Editing a minibinder against the Mesotoga S23 ribosomal protein

A phenylalanine in a loop was the most distinctive residue of the site, offering a binder a large, water-avoiding ring to pack against. It belonged to the target, the S23 ribosomal protein from Mesotoga, and had a second phenylalanine close by in a helix.

Target sequence: MEFKNLIIWQKAVELAESVYSLIHKFPSFETFGLGNQLRKASVSIPSNIAEGSARGHAKEYIQFLYQSRGSLAEVITQVELAMKFGYAEASETLKIDALCVELSKMINLTITSLKSKLVRS

The starting minibinder, 88 residues long: MDYVFTEKNLKKAFKELRKLAKETGYNLNFGITENEDGDDVPAIFRVTKKDGSFLTKKEIKRFDKLYEKRMKKVLKEVEKDQRRRGRR

Predicted complex (target, then binder):
């Protein structure tokens, strides 16, 4: 409930939605290959944000945010592969690319903020 | 997909993928991976032409149609097996 108010979580859900739309256009032989990998990575981002924030401890939240950042790197890589393999056009990834850049910045700022709070407490 | 593949189902899937490789002449790298639920599923990891180049968009579409046709047979058997297990 509370994590649903986090803009970082909302943007991560929006990224996952956009990734699912992109995968829908992939050839069916990639369903369990690149499609599955990209799907898993995209869902992991909001899932880790939600889990980390729900734990209520800054140290734990930071670790879950690191996991989200790793999954975001997987999404970026796998979208690039989809373009190189001919499954997606560059015009079809513009929204995903923008969300990835925005989320990367938000995750890093959130980590920095949490670390600052740990030092002060 | 909601399919749960048994070892028998996976072997049949791989047999069909080998036939697909013969039919098309493409290099197929395939094996077992896990779906979103952690269940073992058959997957193609790589499809290239004999010279190692990527398929064109037209070749991707043709290959995908052949893939779907062959995998439809496998999925029908998986569904039958799931119904039998569900009756126990």
């Amino acid at each position: 409930m509370e994590f649903k108010n986090l803009i970082i979580w909302q943007k991560a859900v929006e990224l996952a939605e956009s990734v699912y739309s992109l995968i829908h256009k992939f050839p069916s032989f990639e369903t369990f290959g690149l499609g599955n990998q990209l799907r898993k990575a995209s869902v992991s981002i909001p899932s880790n944000i939600a889990e980390g924030s729900a734990r209520g401890h800054a140290k734990e939240y930071i670790q879950f945010l690191y996991q989200s950042r790793g999954s975001l790197a997987e999404v970026i890589t796998q979208v690039e592969l989809a373009m190189k393999f001919g499954y997606a056009e560059a015009s079809e990834t513009l929204k995903i690319d923008a969300l990835c850049v925005e989320l990367s910045k938000m995750i890093n700022l959130t980590i920095t903020s949490l670390k600052s709070k740990l030092v002060r407490s | 997909m909601d399919y749960v593949f048994t070892e028998k189902n996976l072997k049949k899937a791989f047999k069909e993928l080998r036939k697909l490789a013969k039919e098309t002449g493409y290099n197929l790298n395939f094996g077992i991976t896990e779906n979103e639920d952690g269940d073992d599923v058959p997957a193609i990891f790589r499809v290239t032409k004999k010279d190692g180049s990527f398929l064109t968009k037209k070749e991707i579409k043709r290959f995908d149609k052949l893939y779907e046709k062959r995998m439809k047979k496998v999925l029908k058997e998986v569904e039958k097996d799931q119904r039998r297990r569900g009756r126990r």

Every structure and outcome here was computed, and none was measured in an experiment.

In the starting model, the binder's strands met target Phe32 through Thr33, Val41 and Ala43. Target Phe29 lay against Ile44 and Val47 of the binder's second strand and Ile60, Phe63, Asp64 and Tyr67 of its second helix. Binder Glu36 and Lys57 formed salt bridges with target Arg39 and Glu89, respectively. Each round edited the best design so far, called the parent sequence, and was judged against it.

In round 1, the binder was changed by I44T, V47I and Y67S, and what followed for predicted binding was no net effect. Binder Thr44 lay against target Gln37 instead of Phe29, Ile47 stayed on Phe29, and the small Ser67 only grazed target Ser28 and Phe29. The binder shifted, losing the salt bridge to target Arg39 among other contacts, while bringing its own Phe5 and Leu10 onto the target. Gains may have offset losses, and the edits were not kept.

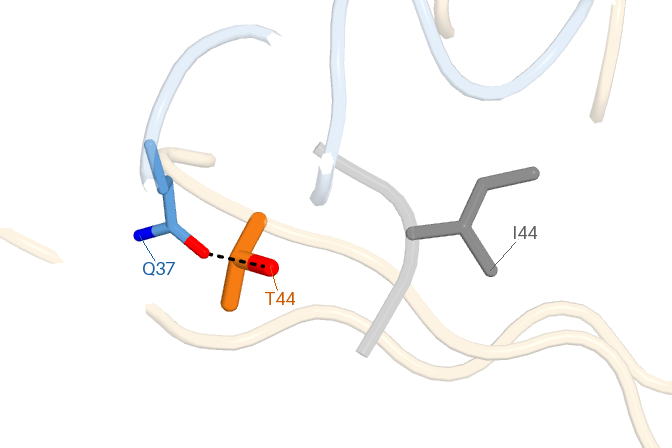
I44T near target Gln37, with the old binder laid onto the new pose, the old side chain gray, the new one orange and the target residue blue. Here and below, any dashes link polar atoms that lie close in one sampled model; some don't hold up in repeat predictions, and the text doesn't count them.

In round 2, T33N in the binder's first strand was expected to raise affinity for the target. Threonine had simply rested against target Phe32, whereas asparagine made a hydrogen bond to that residue's backbone. Loops often leave backbone groups available for bonding, and the longer reach of the amide probably let it use one. The edit entered the parent sequence.

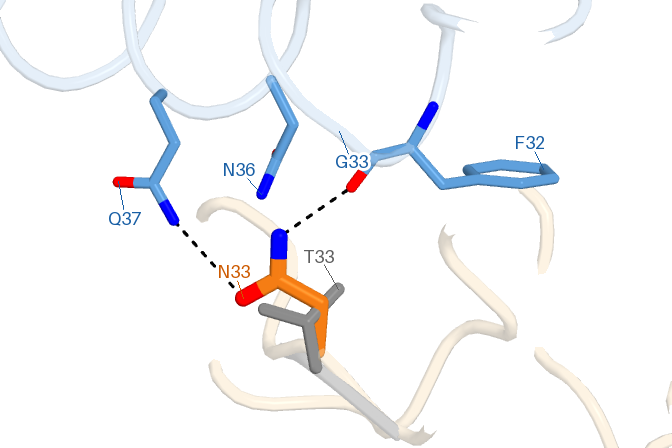
T33N beside target Phe32, Gly33, Asn36 and Gln37.

With N33L and D64Y in round 3, the modelled association with the target seemed to deteriorate sharply. The variant could not be placed reliably, so only the old contacts offered clues. Leucine's side chain could not make the hydrogen bond of binder Asn33, and a bulky tyrosine replaced the small Asp64, which had hydrogen-bonded to the target backbone around Ser28. Either change could have been responsible, and both were dropped.

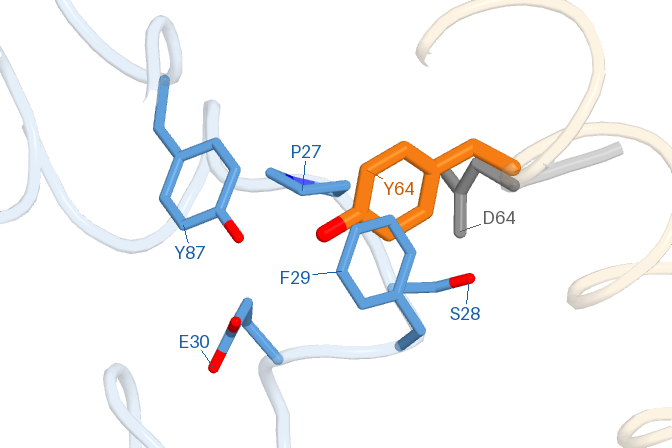
D64Y, with the variant laid onto the earlier pose, near target Pro27, Ser28, Phe29, Glu30 and Tyr87.

In round 4, the predicted affinity of the F54Y and F63M variant, compared with that of the parent sequence, was higher. In a binder loop, Phe54 had touched target Phe85, and Tyr54 reached Lys84 as well. Binder Met63 kept the contact with target Phe29, although Ile44 lost its own. The longer tyrosine may have covered more surface, or the flexible methionine may have fitted the ring better. Both were carried forward, with the credit undivided.

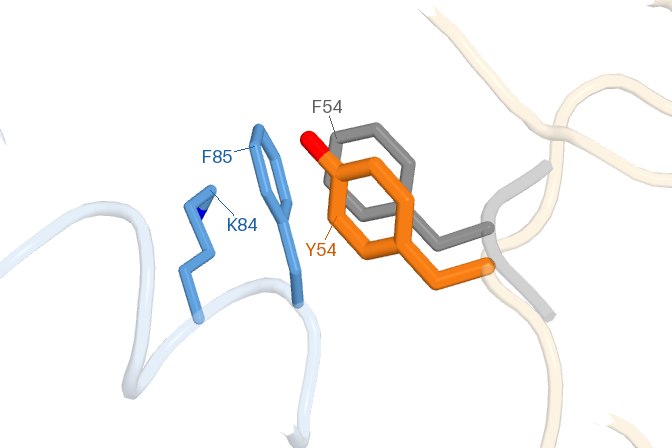
F54Y beside target Lys84 and Phe85.

In round 5, F5D, E36R and V41M rendered the binder far less potent in predicted binding. Binder Phe5 had by now settled on target Phe32, and aspartate gave up that contact. Met41 stayed on the ring, but binder Tyr3 and Pro42 left it. Binder Glu36 had lain against target Lys40, while Arg36 merely brushed Tyr20. Uncovering Phe32 and bringing a positive charge near target Arg39 and Lys40 were both plausible costs. The parent sequence stood.

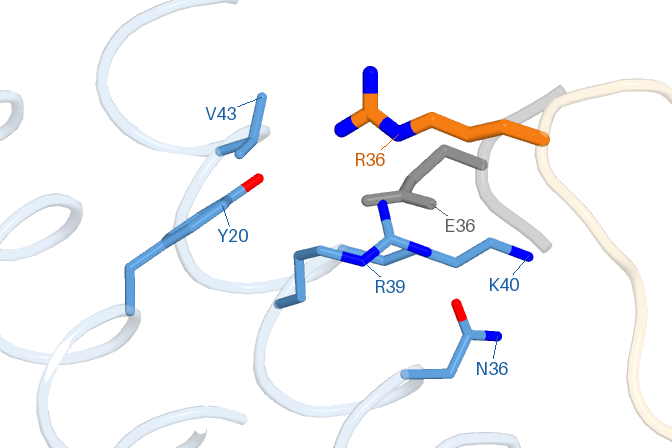
E36R with target Tyr20, Asn36, Arg39, Lys40 and Val43.

In round 6, V4I and N9D yielded a binder predicted to grip the target about as firmly as the parent sequence. Neither position, one in a loop and one in the first helix, had a lasting contact with the target before or after. A hydrogen bond appeared between binder Glu36 and target Tyr20 without evident benefit, and the edits were left behind.

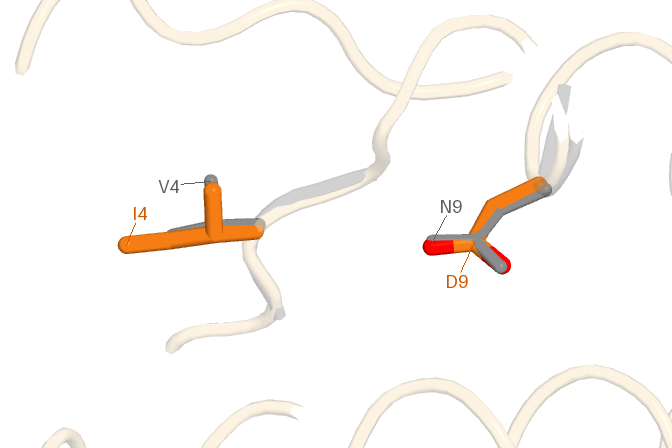
V4I and N9D, with no target residue near enough to draw.

Round 7 changed the binder by D2E and E68K, with no net effect on computed binding. Binder position 2, in a loop, made no steady contact either way. On the second helix, Lys68 still lay against target Ser28 but lacked the glutamate's hydrogen bond, and binder Asp64 also lost its bond to that serine's side chain. Those bonds apparently added little. Neither edit was adopted in this round.

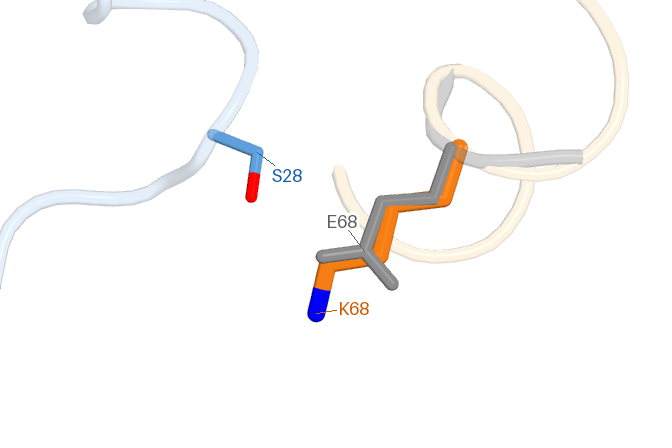
E68K beside target Ser28.

In round 8, E68K alone was expected to leave affinity for the target intact. The same hydrogen bonds to target Ser28 disappeared while the packing remained. Isolating the edit showed that binder position 68 tolerated a reversal of charge, and the parent sequence stayed as it was.

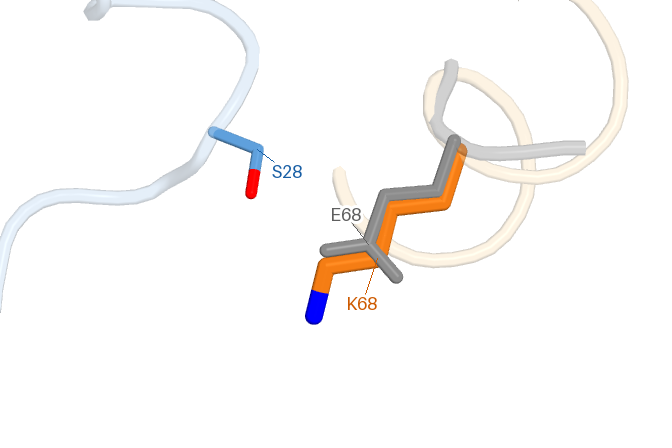
E68K as a single edit, with target Ser28.

With E36L, D39N and E68K in round 9, the modelled association seemed to improve. Binder Leu36 lay against target Lys40, as glutamate had, Asn39 made no steady contact, and Lys68 behaved as before. Farther along the second helix, binder Leu75 joined the residues around target Phe32. A lysine has a long hydrocarbon stem beneath its charge, which may have suited leucine. Since E68K alone had been neutral, the gain probably needed one or both of the other edits. All three entered the parent sequence.

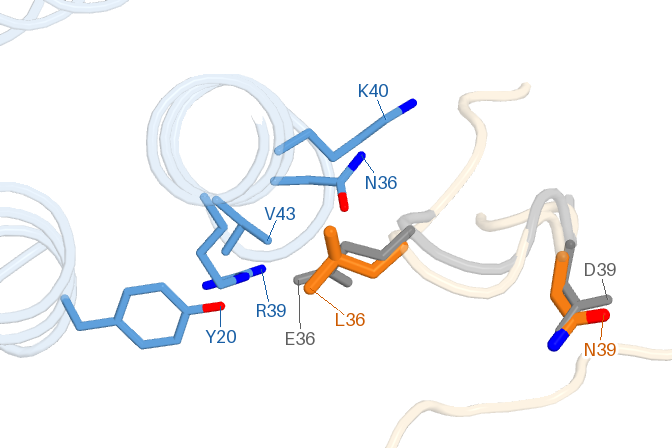
E36L and D39N with target Tyr20, Asn36, Arg39, Lys40 and Val43.

In round 10, the Y67D variant's predicted affinity was far lower than that of the parent sequence. The binder's tyrosine had packed against target Ser28 and Phe29. Aspartate still touched Phe29 and even added hydrogen bonds to its backbone and to Ser28, but binder Asp64 lost its packing on Ser28 and Leu75 left target Phe32. Serine had been tolerated here in round 1, albeit with other edits and a shifted pose, so losing the ring was an incomplete explanation. More likely, stripping water from a charge so near binder Asp64 cost more than the new bonds repaid. The edit was discarded.

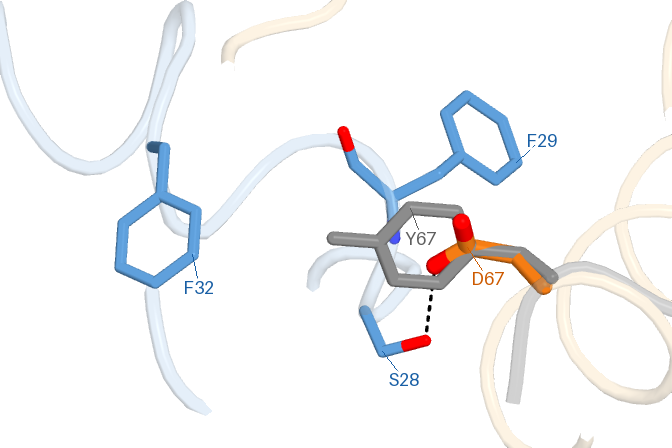
Y67D with target Ser28, Phe29 and Phe32.

In round 11, L36T and V47L rendered the binder much less potent at binding, as modelled. The shorter Thr36 lost contact with target Lys40, while Leu47 remained on target Phe29. The pose moved, bringing binder Leu10, Ala13 and Phe14 onto target Phe32, but taking Tyr3 off it and breaking the hydrogen bonds from binder Asn33 to target Phe32 and Gln37. The new packing apparently did not make up for those losses. Either edit could have caused the movement, and neither was kept.

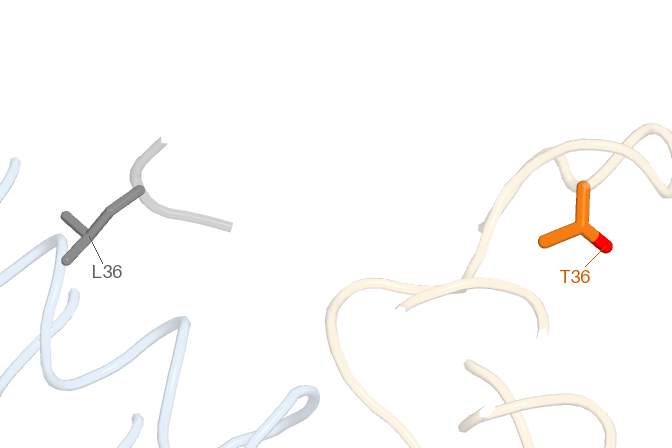
L36T, with the old binder laid onto the new pose and no target residue near enough to draw.

In round 12, E34M yielded a binder expected to grip the target just as firmly as the parent sequence. This first-strand residue bonded to target Asn36 and Lys40 through its backbone, and methionine did the same, which probably explained why the side chain mattered so little. The parent sequence retained Glu34.

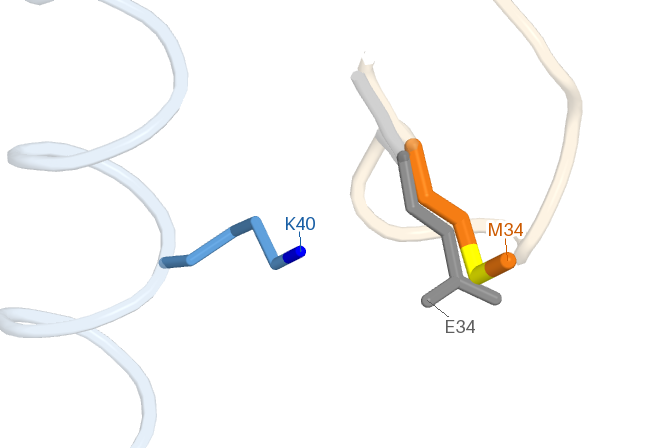
E34M beside target Lys40.

In round 13, the binder was changed by Y54M and I60A, and a large impairment of predicted binding followed. Binder Met54 held on to target Phe85 but lost Lys84. Binder Ile60 had spanned target Pro27, Phe29, Gly86 and Tyr87, whereas alanine scarcely reached Phe29. Emptying that largely hydrophobic niche looked the likelier cause, although the edits were not tested apart. Both were dropped.

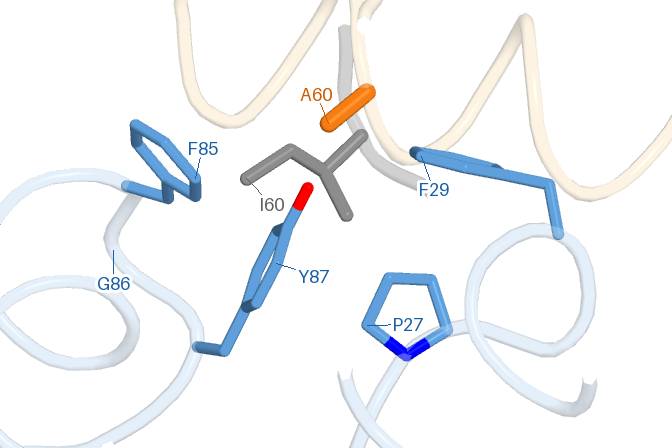
I60A with target Pro27, Phe29, Phe85, Gly86 and Tyr87.

In round 14, V41F, P42V and M63Y were expected to lower affinity greatly. No dependable arrangement of the complex emerged. In the parent sequence, Val41 and Pro42 had rested on target Phe32, and Met63 on target Phe29. The new rings may have crowded those surfaces, or removing proline may have altered the strand. Phenylalanine had served at position 63 earlier, so a ring there was not in itself ruled out. None of the edits was retained.

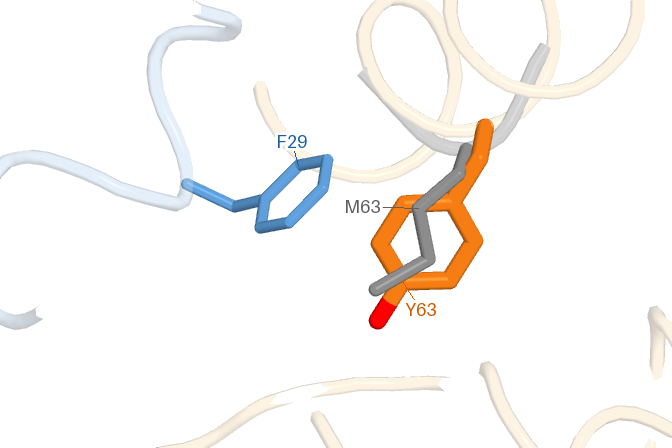
M63Y beside target Phe29.

With V41S, I60F and D64S in round 15, the computed association deteriorated severely, and again the binder's placement was too uncertain to read contacts from. Ser41 offered less hydrophobic surface for target Phe32, Phe60 may have overfilled the isoleucine's niche, and Ser64 may have been too short to bond to the backbone of target Ser28. These possibilities could not be separated, and the parent sequence stood.

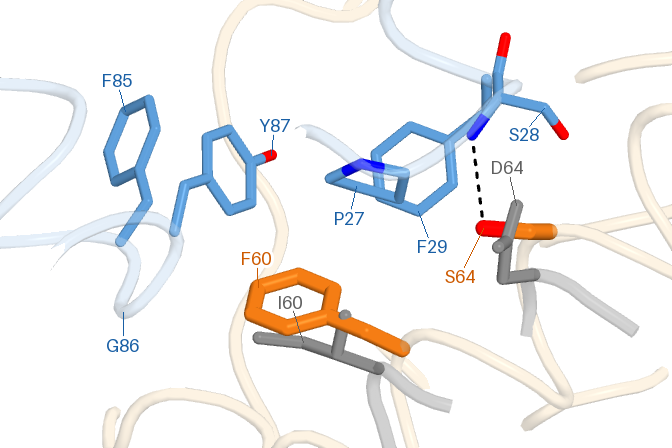
I60F and D64S with target Pro27, Ser28, Phe29, Phe85, Gly86 and Tyr87.

In round 16, the predicted affinity of the N35Y and L36M variant was about the same as that of the parent sequence. Binder Asn35, on the first strand, had only skimmed target Asn36 and Lys40, while tyrosine packed against Phe32 and Asn36 and hydrogen-bonded to Arg39. Binder Met36 touched target Arg39 as well as Lys40. The richer contacts did not explain the unchanged result, and the edits were set aside.

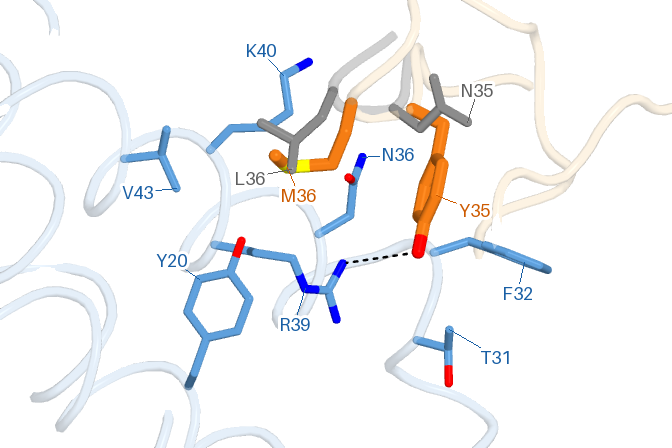
N35Y and L36M with target residues including Phe32, Asn36, Arg39 and Lys40.

In round 17, E34N rendered the binder neither more nor less potent in predicted binding. As with methionine, the bonds from the binder's backbone to target Asn36 and Lys40 survived, again suggesting that this position worked through its main chain. The edit was not taken up.

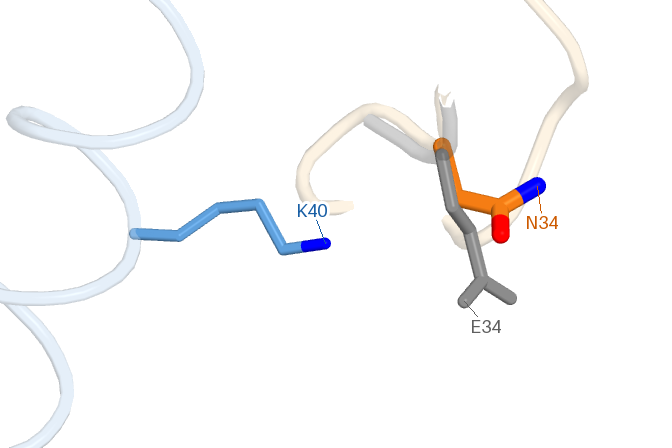
E34N beside target Lys40.

The best design overall was the one from round 9, carrying T33N, E36L, D39N, F54Y, F63M and E68K. It was predicted to bind far better than the starting design, and its interface was modelled with confidence.

Final sequence: MDYVFTEKNLKKAFKELRKLAKETGYNLNFGINENLDGNDVPAIFRVTKKDGSYLTKKEIKRMDKLYKKRMKKVLKEVEKDQRRRGRR

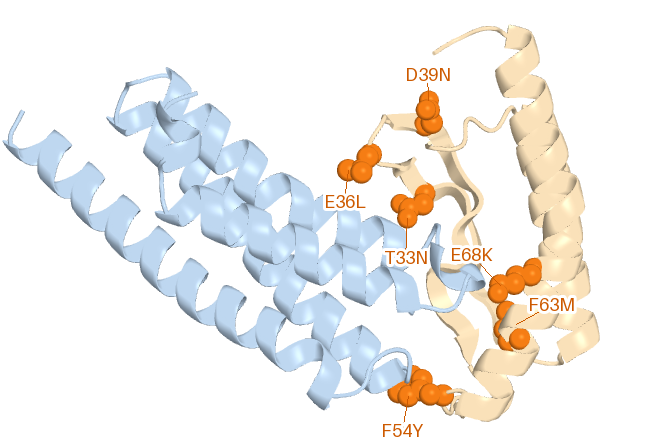
The final complex, with the target pale blue, the binder pale orange and the side chains that differ from the start as orange spheres.

The predictions favored a binder that surrounded both of the target's neighboring phenylalanines with hydrophobic side chains. Binder Tyr3, Phe5, Val41, Pro42, Ala43 and Leu75 covered target Phe32, while Val47, Ile60, Met63 and Tyr67 covered target Phe29. Short polar side chains that reached the target's backbone complemented this packing: asparagine at binder position 33, the only gain traced to a single edit, and aspartate at 64, which was replaced only alongside other edits. At the edges, the favored design set Tyr54 against target Lys84 and Phe85, Lys57 against target Glu89, and a nonpolar side chain at 36 against target Lys40. Binder positions 34 and 68 accepted the substitutions tried.

The clearest thing to avoid was aspartate at binder position 67, despite its extra hydrogen bonds. Less certainly, because the edits came in groups, the predictions disfavored shrinking or enlarging binder Ile60, replacing Asn33 or Asp64, putting arginine or threonine at 36, and trading the hydrophobic residues around target Phe32 for polar ones.